# Fitting a nanobody to a stress-response A/B barrel protein

A surface that mixes oily side chains with charges of both signs poses an awkward problem: a binder has to cover the oily parts without stranding a charge away from water. This site, formed mainly by helices and strands of a stress-response A/B barrel domain-containing protein from Acidobacteriota, was such a surface.

The target sequence: MAVIMRLVQQFEHSKREEFIALEKQFAALEHRGILPRGERLIPISSRDPGNTLIWQASFKDLCAAQAALKLFETNPEHTELAHKQKHFFKDAWIEFYEVLEC

The starting binder, a 124-residue nanobody: EVQLVESGGGLVQPGGSLRLSCAASGFPLAFYNMSWVRQAPGKGLEWIGRILVLDIAYYNPSLESLVTISRDNSKNTLYLQMNSLRAEDTATYYCARNRPSRDAPPNDMNFDVWGQGTTVTVSS

Predicted complex (target, then binder):
């Protein structure tokens, strides 16, 4: 069953530019095939506050999504960038959605 | 059933180290922010720290040099490493699951699941 994973990230309002600059470096790793490729979403009209950045990706099943989380934990290029980015977070959480086939 | 069960408490000498465990069941630990909290005898709750998804951790500034929060998502287990323990670290230690927030949340004790606690006594 196809799954959408969302990393919902709230950054310090005053650190928007720094947060997004690091997100571009994460995206470069994705384009090189090192990390799963996702989309980055910024609220226009949503219940999320304006200091939110959502990373979203589709996986073939929940097992594949969990493998991606393990890769984030273990890949040294990811962990180096995550270490730099941690100073700009207020909060973060993860959401999973099952794709309903119609 | 969603549960958190702490273990690893006990008697330790001043200057010693201890690693507490929090076994989660009924939910994948990797999907949630998790916290450690303690309560010394006759005192209120004191927040120790929180580990976010993607394993970014924040700590109470007064404890930051003494504690490390980690987790092993393959074992669904949260850990608290404590070093250089002092008598004032005698407390019951709890793990707790943070409730997700879409507002600019206070860095406070907004939890929807608690463990039963494990007691640490620092004494010679």
């Amino acid at each position: 069953m196809a799954v959408i994973m969302r990393l919902v990230q709230q950054f310090e309002h005053s650190k928007r530019e720094e947060f997004i600059a690091l997100e571009k470096q994460f995206a470069a790793l994705e384009h090189r095939g090192i990390l799963p490729r996702g989309e980055r979403l910024i609220p226009i009209s949503s219940r999320d506050p304006g200091n939110t950045l959502i990373w979203q990706a589709s996986f073939k099943d929940l097992c594949a999504a969990q493998a991606a989380l393990k890769l984030f934990e273990t890949n040294p290029e990811h962990t180096e960038l995550a270490h730099k980015q941690k100073h700009f977070f207020k909060d973060a959480w993860i959401e999973f959605y099952e794709v309903l086939e119609c | 059933e969603v549960q958190l069960v702490e273990s690893g408490g006990g008697l330790v000498q001043p200057g010693g180290s201890l690693r507490l465990s929090c076994a989660a069941s009924g939910f994948p630990l990797a999907f949630y922010n998790m916290s450690w909290v303690r309560q010394a005898p006759g005192k209120g709750l004191e927040w120790i720290g929180r580990i976010l998804v993607l394993d970014i951790a924040y700590y109470n500034p007064s404890l930051e040099s003494l504690v490390t929060i980690s987790r092993d998502n393959s074992k669904n287990t949260l850990y608290l490493q404590m070093n250089s323990l002092r008598a004032e670290d005698t407390a019951t230690y709890y793990c707790a699951r943070n409730r997700p927030s879409r507002d600019a949340p206070p860095n406070d004790m907004n939890f929807d699941v608690w463990g039963q606690g494990t007691t640490v006594t620092v004494s010679s």

Residues are numbered sequentially along each chain, not by an antibody scheme. However plausible, all structures and binding effects here were computed, not measured.

In the starting model, Phe31 of the nanobody's first binding loop, CDR1, lay against target Leu62, Gln66, Leu69 and Phe96. CDR2 ran along the target around Phe89 to Ile94, and CDR3 reached toward target Asp48, Trp93 and Glu95. A script chose the swaps, making each trial from the best design so far, called the template.

1. As for R102N, the nanobody ended up with worse predicted binding than the template. Arg102 in CDR3 had formed salt bridges with target Asp48 and Glu95 and rested against Trp93. Asparagine is short and neutral, so it probably gave up those bridges with nothing to compensate, though the variant could not be placed reliably.

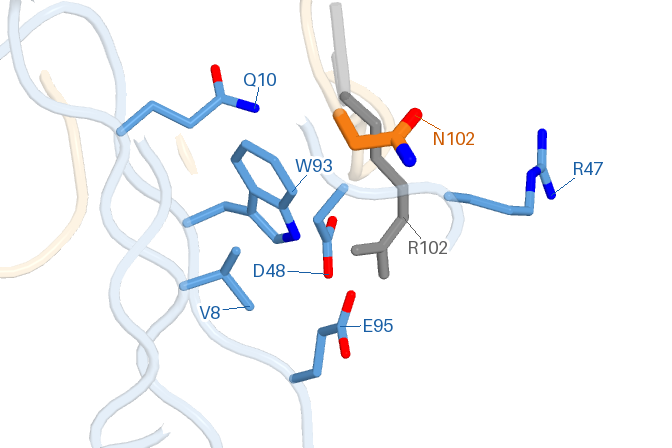
R102N near target Asp48, Trp93 and Glu95, with the old side chain gray, the new one orange and target residues blue. The close-ups each come from a single predicted structure, whose polar contacts are dashed; the discussion ignores those that don't recur across predictions.

2. When it came to P105E, predicted binding stayed about where it was. Neither proline nor glutamate at this CDR3 position kept in contact with the target, and the swap was not carried forward.

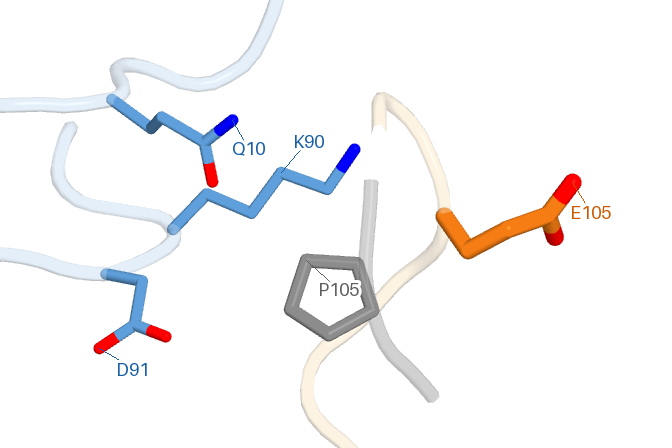
P105E, shown with target Gln10, Lys90 and Asp91.

3. Following R102K, the target was expected to be bound about as well as by the template. Lysine retained the salt bridge to target Asp48 and the contact with Trp93, lost the bridge to Glu95, and added a backbone hydrogen bond to Gln10. Another long, positive side chain apparently served, but the template kept arginine.

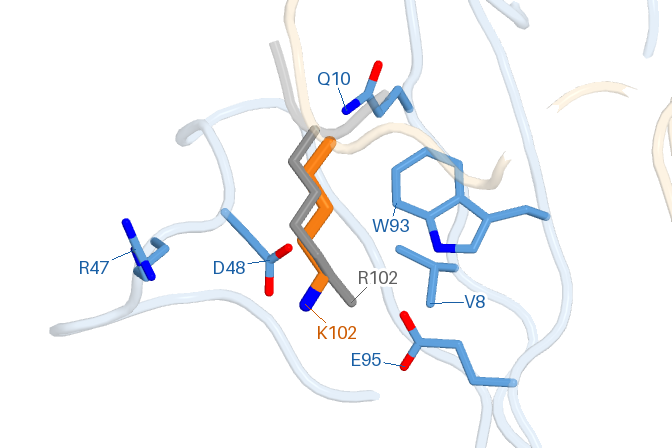
R102K among target Gln10, Asp48, Trp93 and Glu95.

4. The R50K/S101A/R102E/P105A variant showed greatly reduced predicted binding. Arg50 in CDR2 and Ser101 in CDR3 had only grazed target Lys90 and Trp93, respectively, and binder Pro105 had no steady partner. Putting glutamate where Arg102 had faced two target acids was the likeliest problem, but the swaps came together and gave no dependable pose.

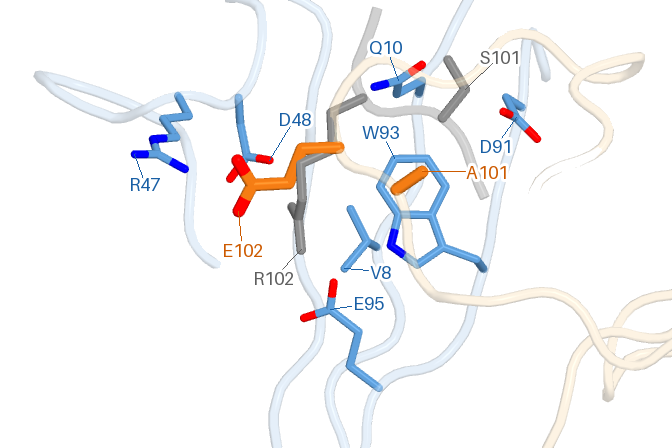
R102E and S101A, with target Asp48, Trp93 and Glu95.

5. Under I56Q, interaction with the target was predicted to be disfavoured. Ile56 in CDR2 had nestled against target Lys86 and Phe89. A lysine's hydrocarbon stem and an aromatic ring plausibly suited isoleucine better than a polar amide, although where the glutamine would sit remained uncertain.

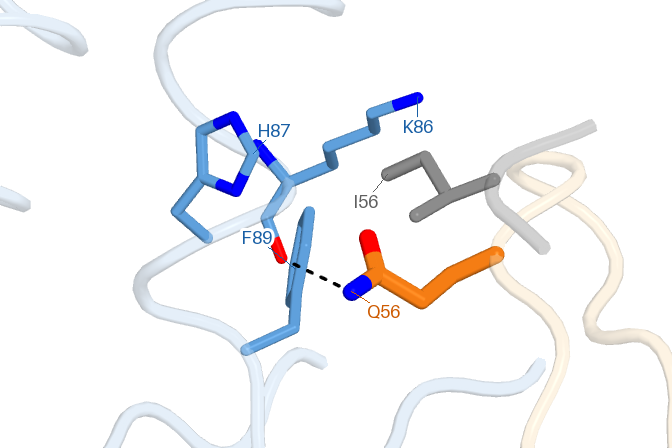
I56Q beside target Lys86, His87 and Phe89.

6. As for D55H, the nanobody was predicted to bind about as well as before. Asp55 in CDR2 had sat near target Glu73, a like charge, whereas histidine touched that glutamate and hydrogen-bonded to it. Binder Leu54 also reached target His78, while binder Arg102 came off target Trp93. Gains and losses may have cancelled, and the template stood.

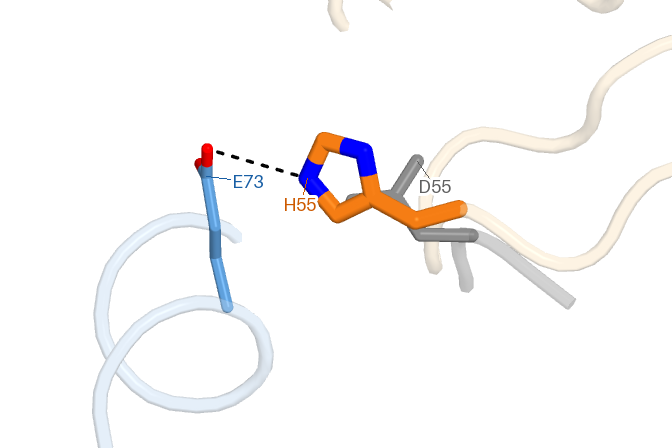
D55H next to target Glu73.

7. When it came to F31Y/I56F/Y58G/S101P, modelled binding got worse. These swaps added a hydroxyl to binder Phe31 in its largely oily patch, enlarged Ile56 and stiffened CDR3. They also removed the side chain of binder Tyr58, which had leaned on target Phe89 and hydrogen-bonded to its backbone. No trustworthy pose emerged, and no single swap could be blamed.

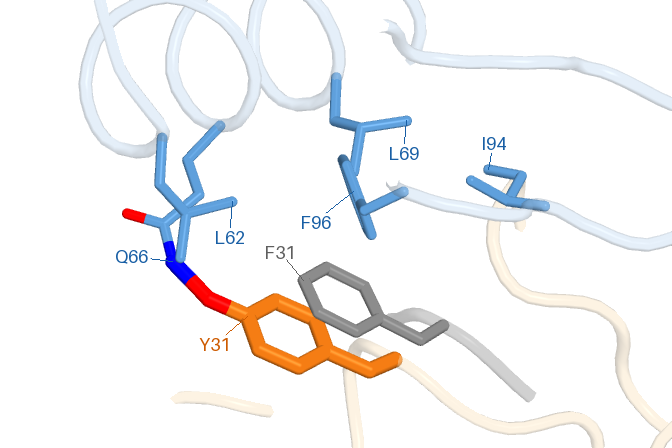
F31Y among target Leu62, Gln66, Leu69 and Phe96.

8. Following P105L, predicted binding roughly matched the template's. Leucine, like glutamate before it, found no lasting partner on the target, suggesting that side-chain chemistry mattered little at this CDR3 position. Proline stayed.

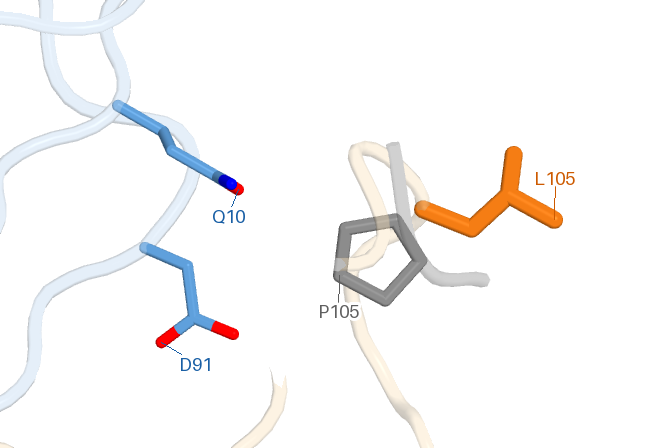
P105L, shown with target Gln10 and Asp91.

9. The V53W/R102I/P105N variant showed essentially unchanged predicted binding. Val53 in CDR2 had touched target Trp93 and Ile94, while tryptophan reached Leu7 and Phe72 instead. Binder Ile102 lacked the salt bridges but lay against target Arg47 and made a backbone hydrogen bond to Gln10. Binder Leu54 picked up target Glu73, and binder Asn105 stayed free. The new contacts may have offset the lost charge, but the swaps were not kept.

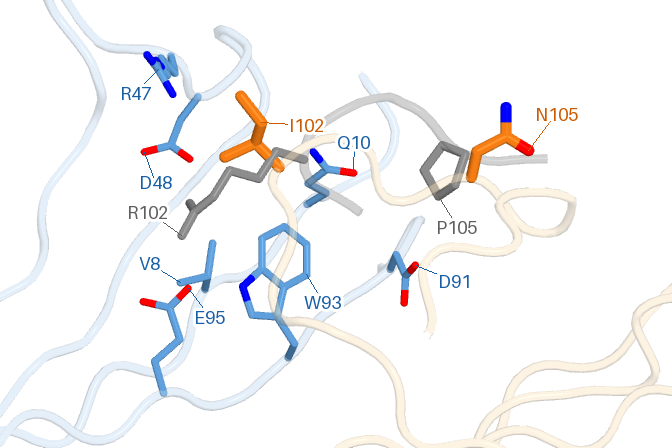
R102I and P105N, with target Gln10, Arg47, Asp48 and Glu95.

10. Under R102D, the modelled interaction was strongly disfavoured. The variant had no convincing placement, but repulsion was a reasonable inference: a short, negative side chain replaced the arginine that had paired with target Asp48 and Glu95.

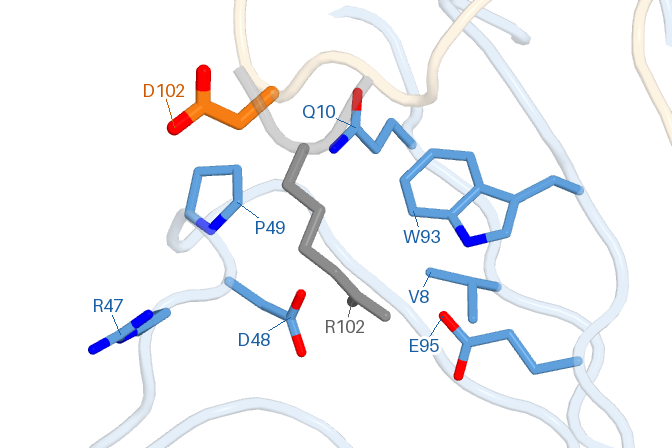
R102D near target Asp48, Trp93 and Glu95.

11. As for A30M, the nanobody ended up binding better in the prediction. Ala30 in CDR1 had only brushed target Leu69 and Ile94, whereas methionine settled against Leu69. Its longer, flexible, nonpolar side chain probably covered helix surface that alanine could hardly reach. Binder Pro100 also gained contact with target Trp93, and this variant became the template.

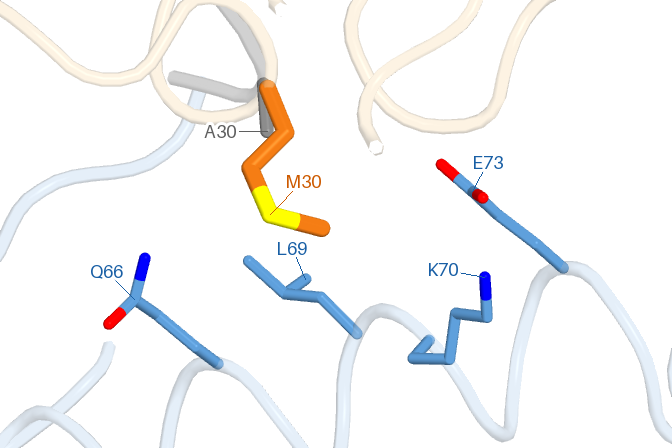
A30M beside target Gln66, Leu69, Lys70 and Glu73.

12. When it came to R102N on this new template, predicted binding got far worse. Binder Arg102 had been lying against target Asp48 and Trp93 and bridging to Asp48 and Glu95. The asparagine variant again lacked a reliable pose, so the methionine in CDR1 apparently could not make up for the loss.

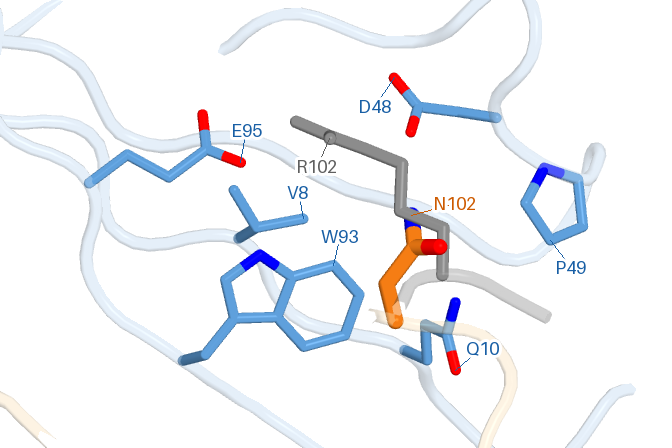
R102N laid onto the earlier design's pose, with target Asp48, Trp93 and Glu95.

13. Following L52H/V53P/L54G/P106S, the target was expected to be bound far worse than by the template. In CDR2, Leu52 had contacted target Asp91, Val53 had covered target Ala92, Trp93 and Ile94, and Leu54 had met target Leu7 and Phe72. Pro106 in CDR3 had only skimmed target Lys90. Proline and glycine may have reshaped CDR2 and stripped away packing, but the pose was uncertain and no swap was isolated.

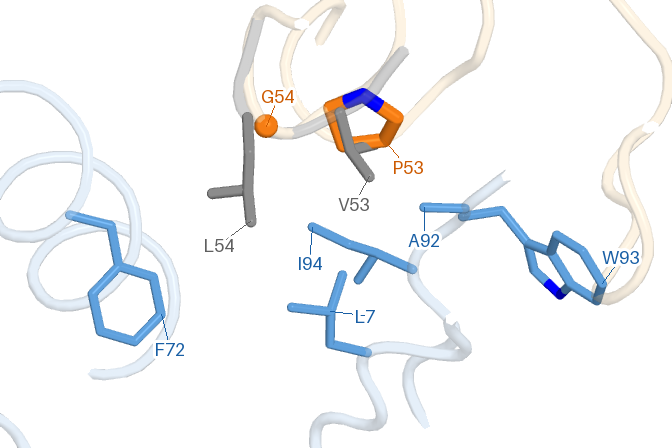
V53P and L54G laid onto the earlier design's pose, with target Leu7, Phe72, Ala92, Trp93 and Ile94.

14. The S101D variant showed reduced predicted binding. Aspartate, like serine, scarcely reached target Trp93. Elsewhere, binder Asp103 gained a salt bridge to target Arg47 and binder Asp55 no longer crowded target Glu73. However, binder Tyr58 lost its hydrogen bond to target Phe89, and binder Pro100 left target Trp93. These mixed changes did not clearly explain the result, and serine stayed.

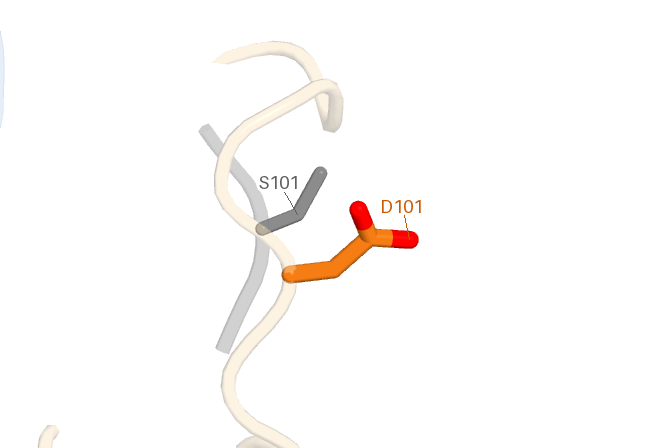
S101D, with no target residue close enough to be drawn.

15. Under R102I alone, interaction with the target was predicted to be strongly disfavoured. Isoleucine could not form arginine's salt bridges to target Asp48 and Glu95, and no clear pose was found. Its tolerance in trial 9 therefore seemed to depend on context, perhaps the accompanying V53W. The template kept Arg102.

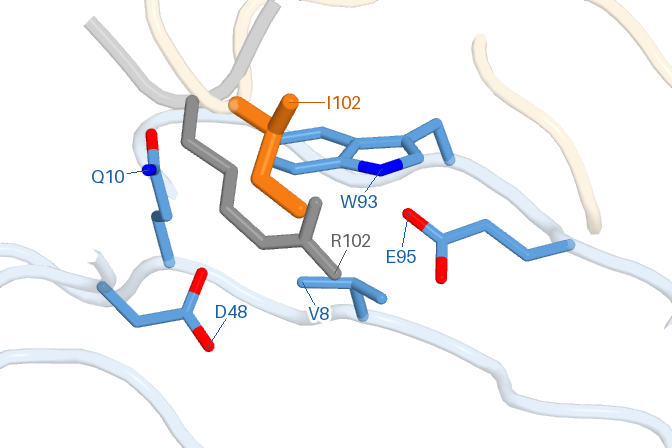
R102I near target Gln10, Asp48, Trp93 and Glu95.

16. As for A57T/Y58D/P100Y, the nanobody ended up with better predicted binding. In CDR2, position 57 stayed out of contact and Asp58 gave up tyrosine's hold on target Phe89. In CDR3, Tyr100 touched target Glu95 as well as the Trp93 that proline had met. Binder Met30 gained target Gln66, while binder Phe31 and Ile56 lost target Leu62 and Lys86, respectively. All three swaps entered the template, their separate effects unresolved by this trial.

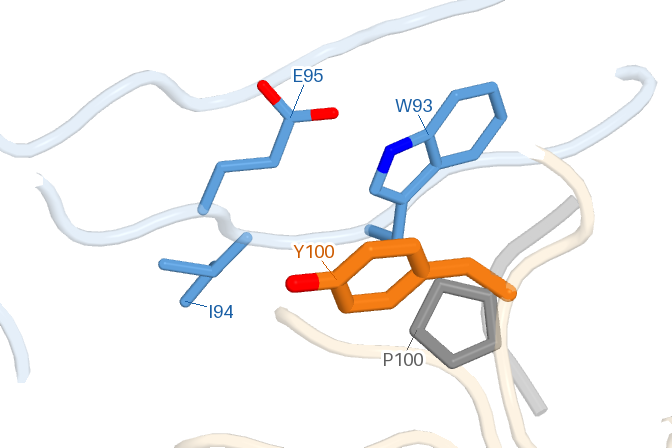
P100Y beside target Trp93, Ile94 and Glu95.

17. When it came to the reversal Y100P, modelled binding got better. Proline kept the contact with target Trp93 and dropped the one with Glu95, so contacts did not explain the gain, though a stiffer loop might. This variant became the template. It differed from that of trial 11 only by A57T/Y58D, which placed the benefit with that pair, even though neither residue steadily touched the target.

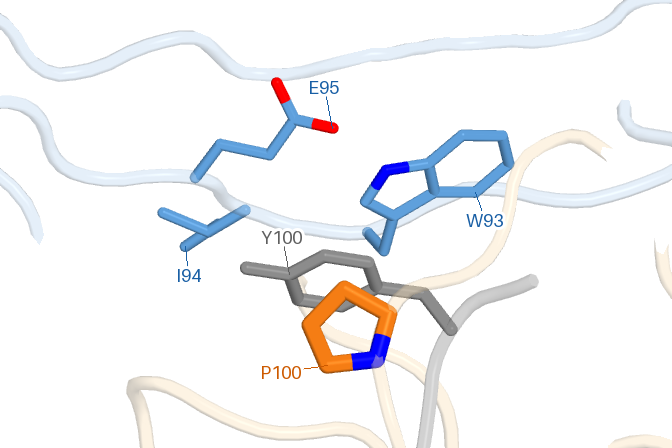
Y100P beside target Trp93, Ile94 and Glu95.

18. Following M30A, the target was predicted to be bound worse than by the template. Binder Met30 had spread across target Gln66, Leu69 and Lys70, whereas alanine made only glancing contact with Leu69 and Ile94. Binder Phe31 regained target Leu62, apparently too little to compensate. This supported the reading that reach mattered at position 30, and methionine stayed.

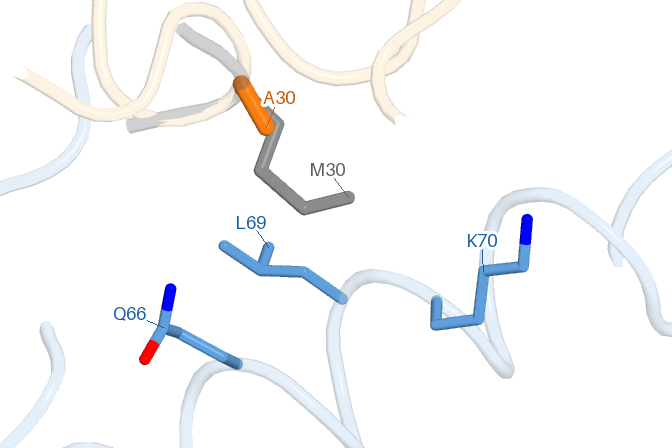
M30A beside target Gln66, Leu69 and Lys70.

19. The L52N/D55E/P105E/N107H variant showed improved predicted binding. Where binder Leu52 had merely pressed against target Asp91, asparagine offered it a hydrogen bond, plausibly a better match for a carboxylate. Binder Glu55 remained near the like-charged target Glu73 but added a backbone hydrogen bond to Lys86. Binder Leu54 shifted from target Leu7 to Phe89 and Ala92, binder Ile56 regained target Lys86, and binder Pro100 left target Trp93. CDR3 positions 105 and 107 had no steady contacts before or after, so the CDR2 pair seemed the likelier source of the gain, though neither was tested alone. All four swaps were kept.

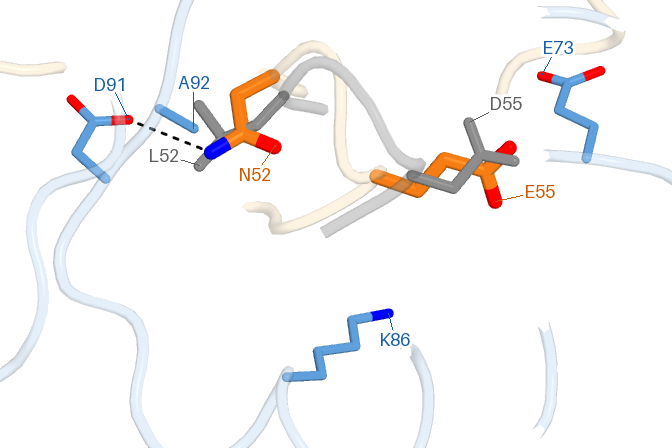
L52N and D55E, with target Glu73, Lys86, Asp91 and Ala92.

The design from trial 19 was the best overall, with far better predicted binding than the start and a confidently modelled interface. It carried A30M/L52N/D55E/A57T/Y58D/P105E/N107H.

The final sequence: EVQLVESGGGLVQPGGSLRLSCAASGFPLMFYNMSWVRQAPGKGLEWIGRINVLEITDYNPSLESLVTISRDNSKNTLYLQMNSLRAEDTATYYCARNRPSRDAEPHDMNFDVWGQGTTVTVSS

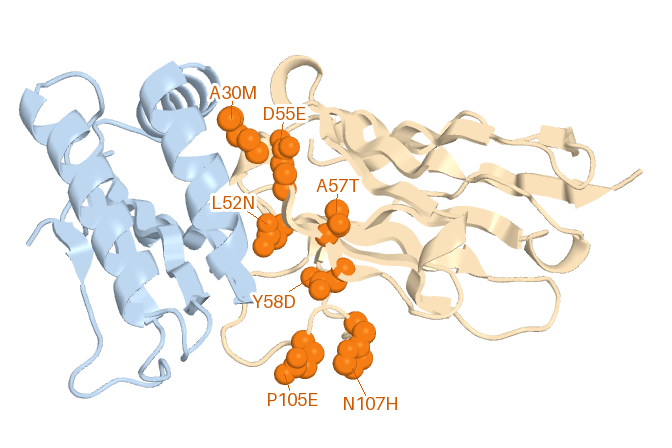
The whole final complex, with the target pale blue, the binder pale orange and side chains that differ from the start as orange spheres.

The predictions favoured a binder that engaged three patches. On the target helix carrying Leu62, Gln66, Leu69 and Lys70, they favoured sizeable nonpolar side chains from CDR1. Methionine beat alanine at position 30 in both directions, and Phe31 packed beside it, though it was never swapped alone.

Along target Lys86 to Ile94, they favoured a CDR2 with hydrophobic Val53, Leu54 and Ile56, plus polar partners for target Asp91: a hydrogen bond from binder Asn52 and a salt bridge from binder Arg50. Nearby, binder Asn33 hydrogen-bonded to the backbone of target Ala92. The binder's Thr57 and Asp58 helped as a pair, for reasons the contacts did not reveal.

At target Asp48, Trp93 and Glu95, they favoured a long, positive side chain at binder position 102, either arginine or lysine, while binder position 105 tolerated varied chemistry. The changes to avoid in the binder were an acid at 102, a neutral residue there without compensating changes, aspartate at 101, glutamine at 56, and probably proline and glycine together at 53 and 54.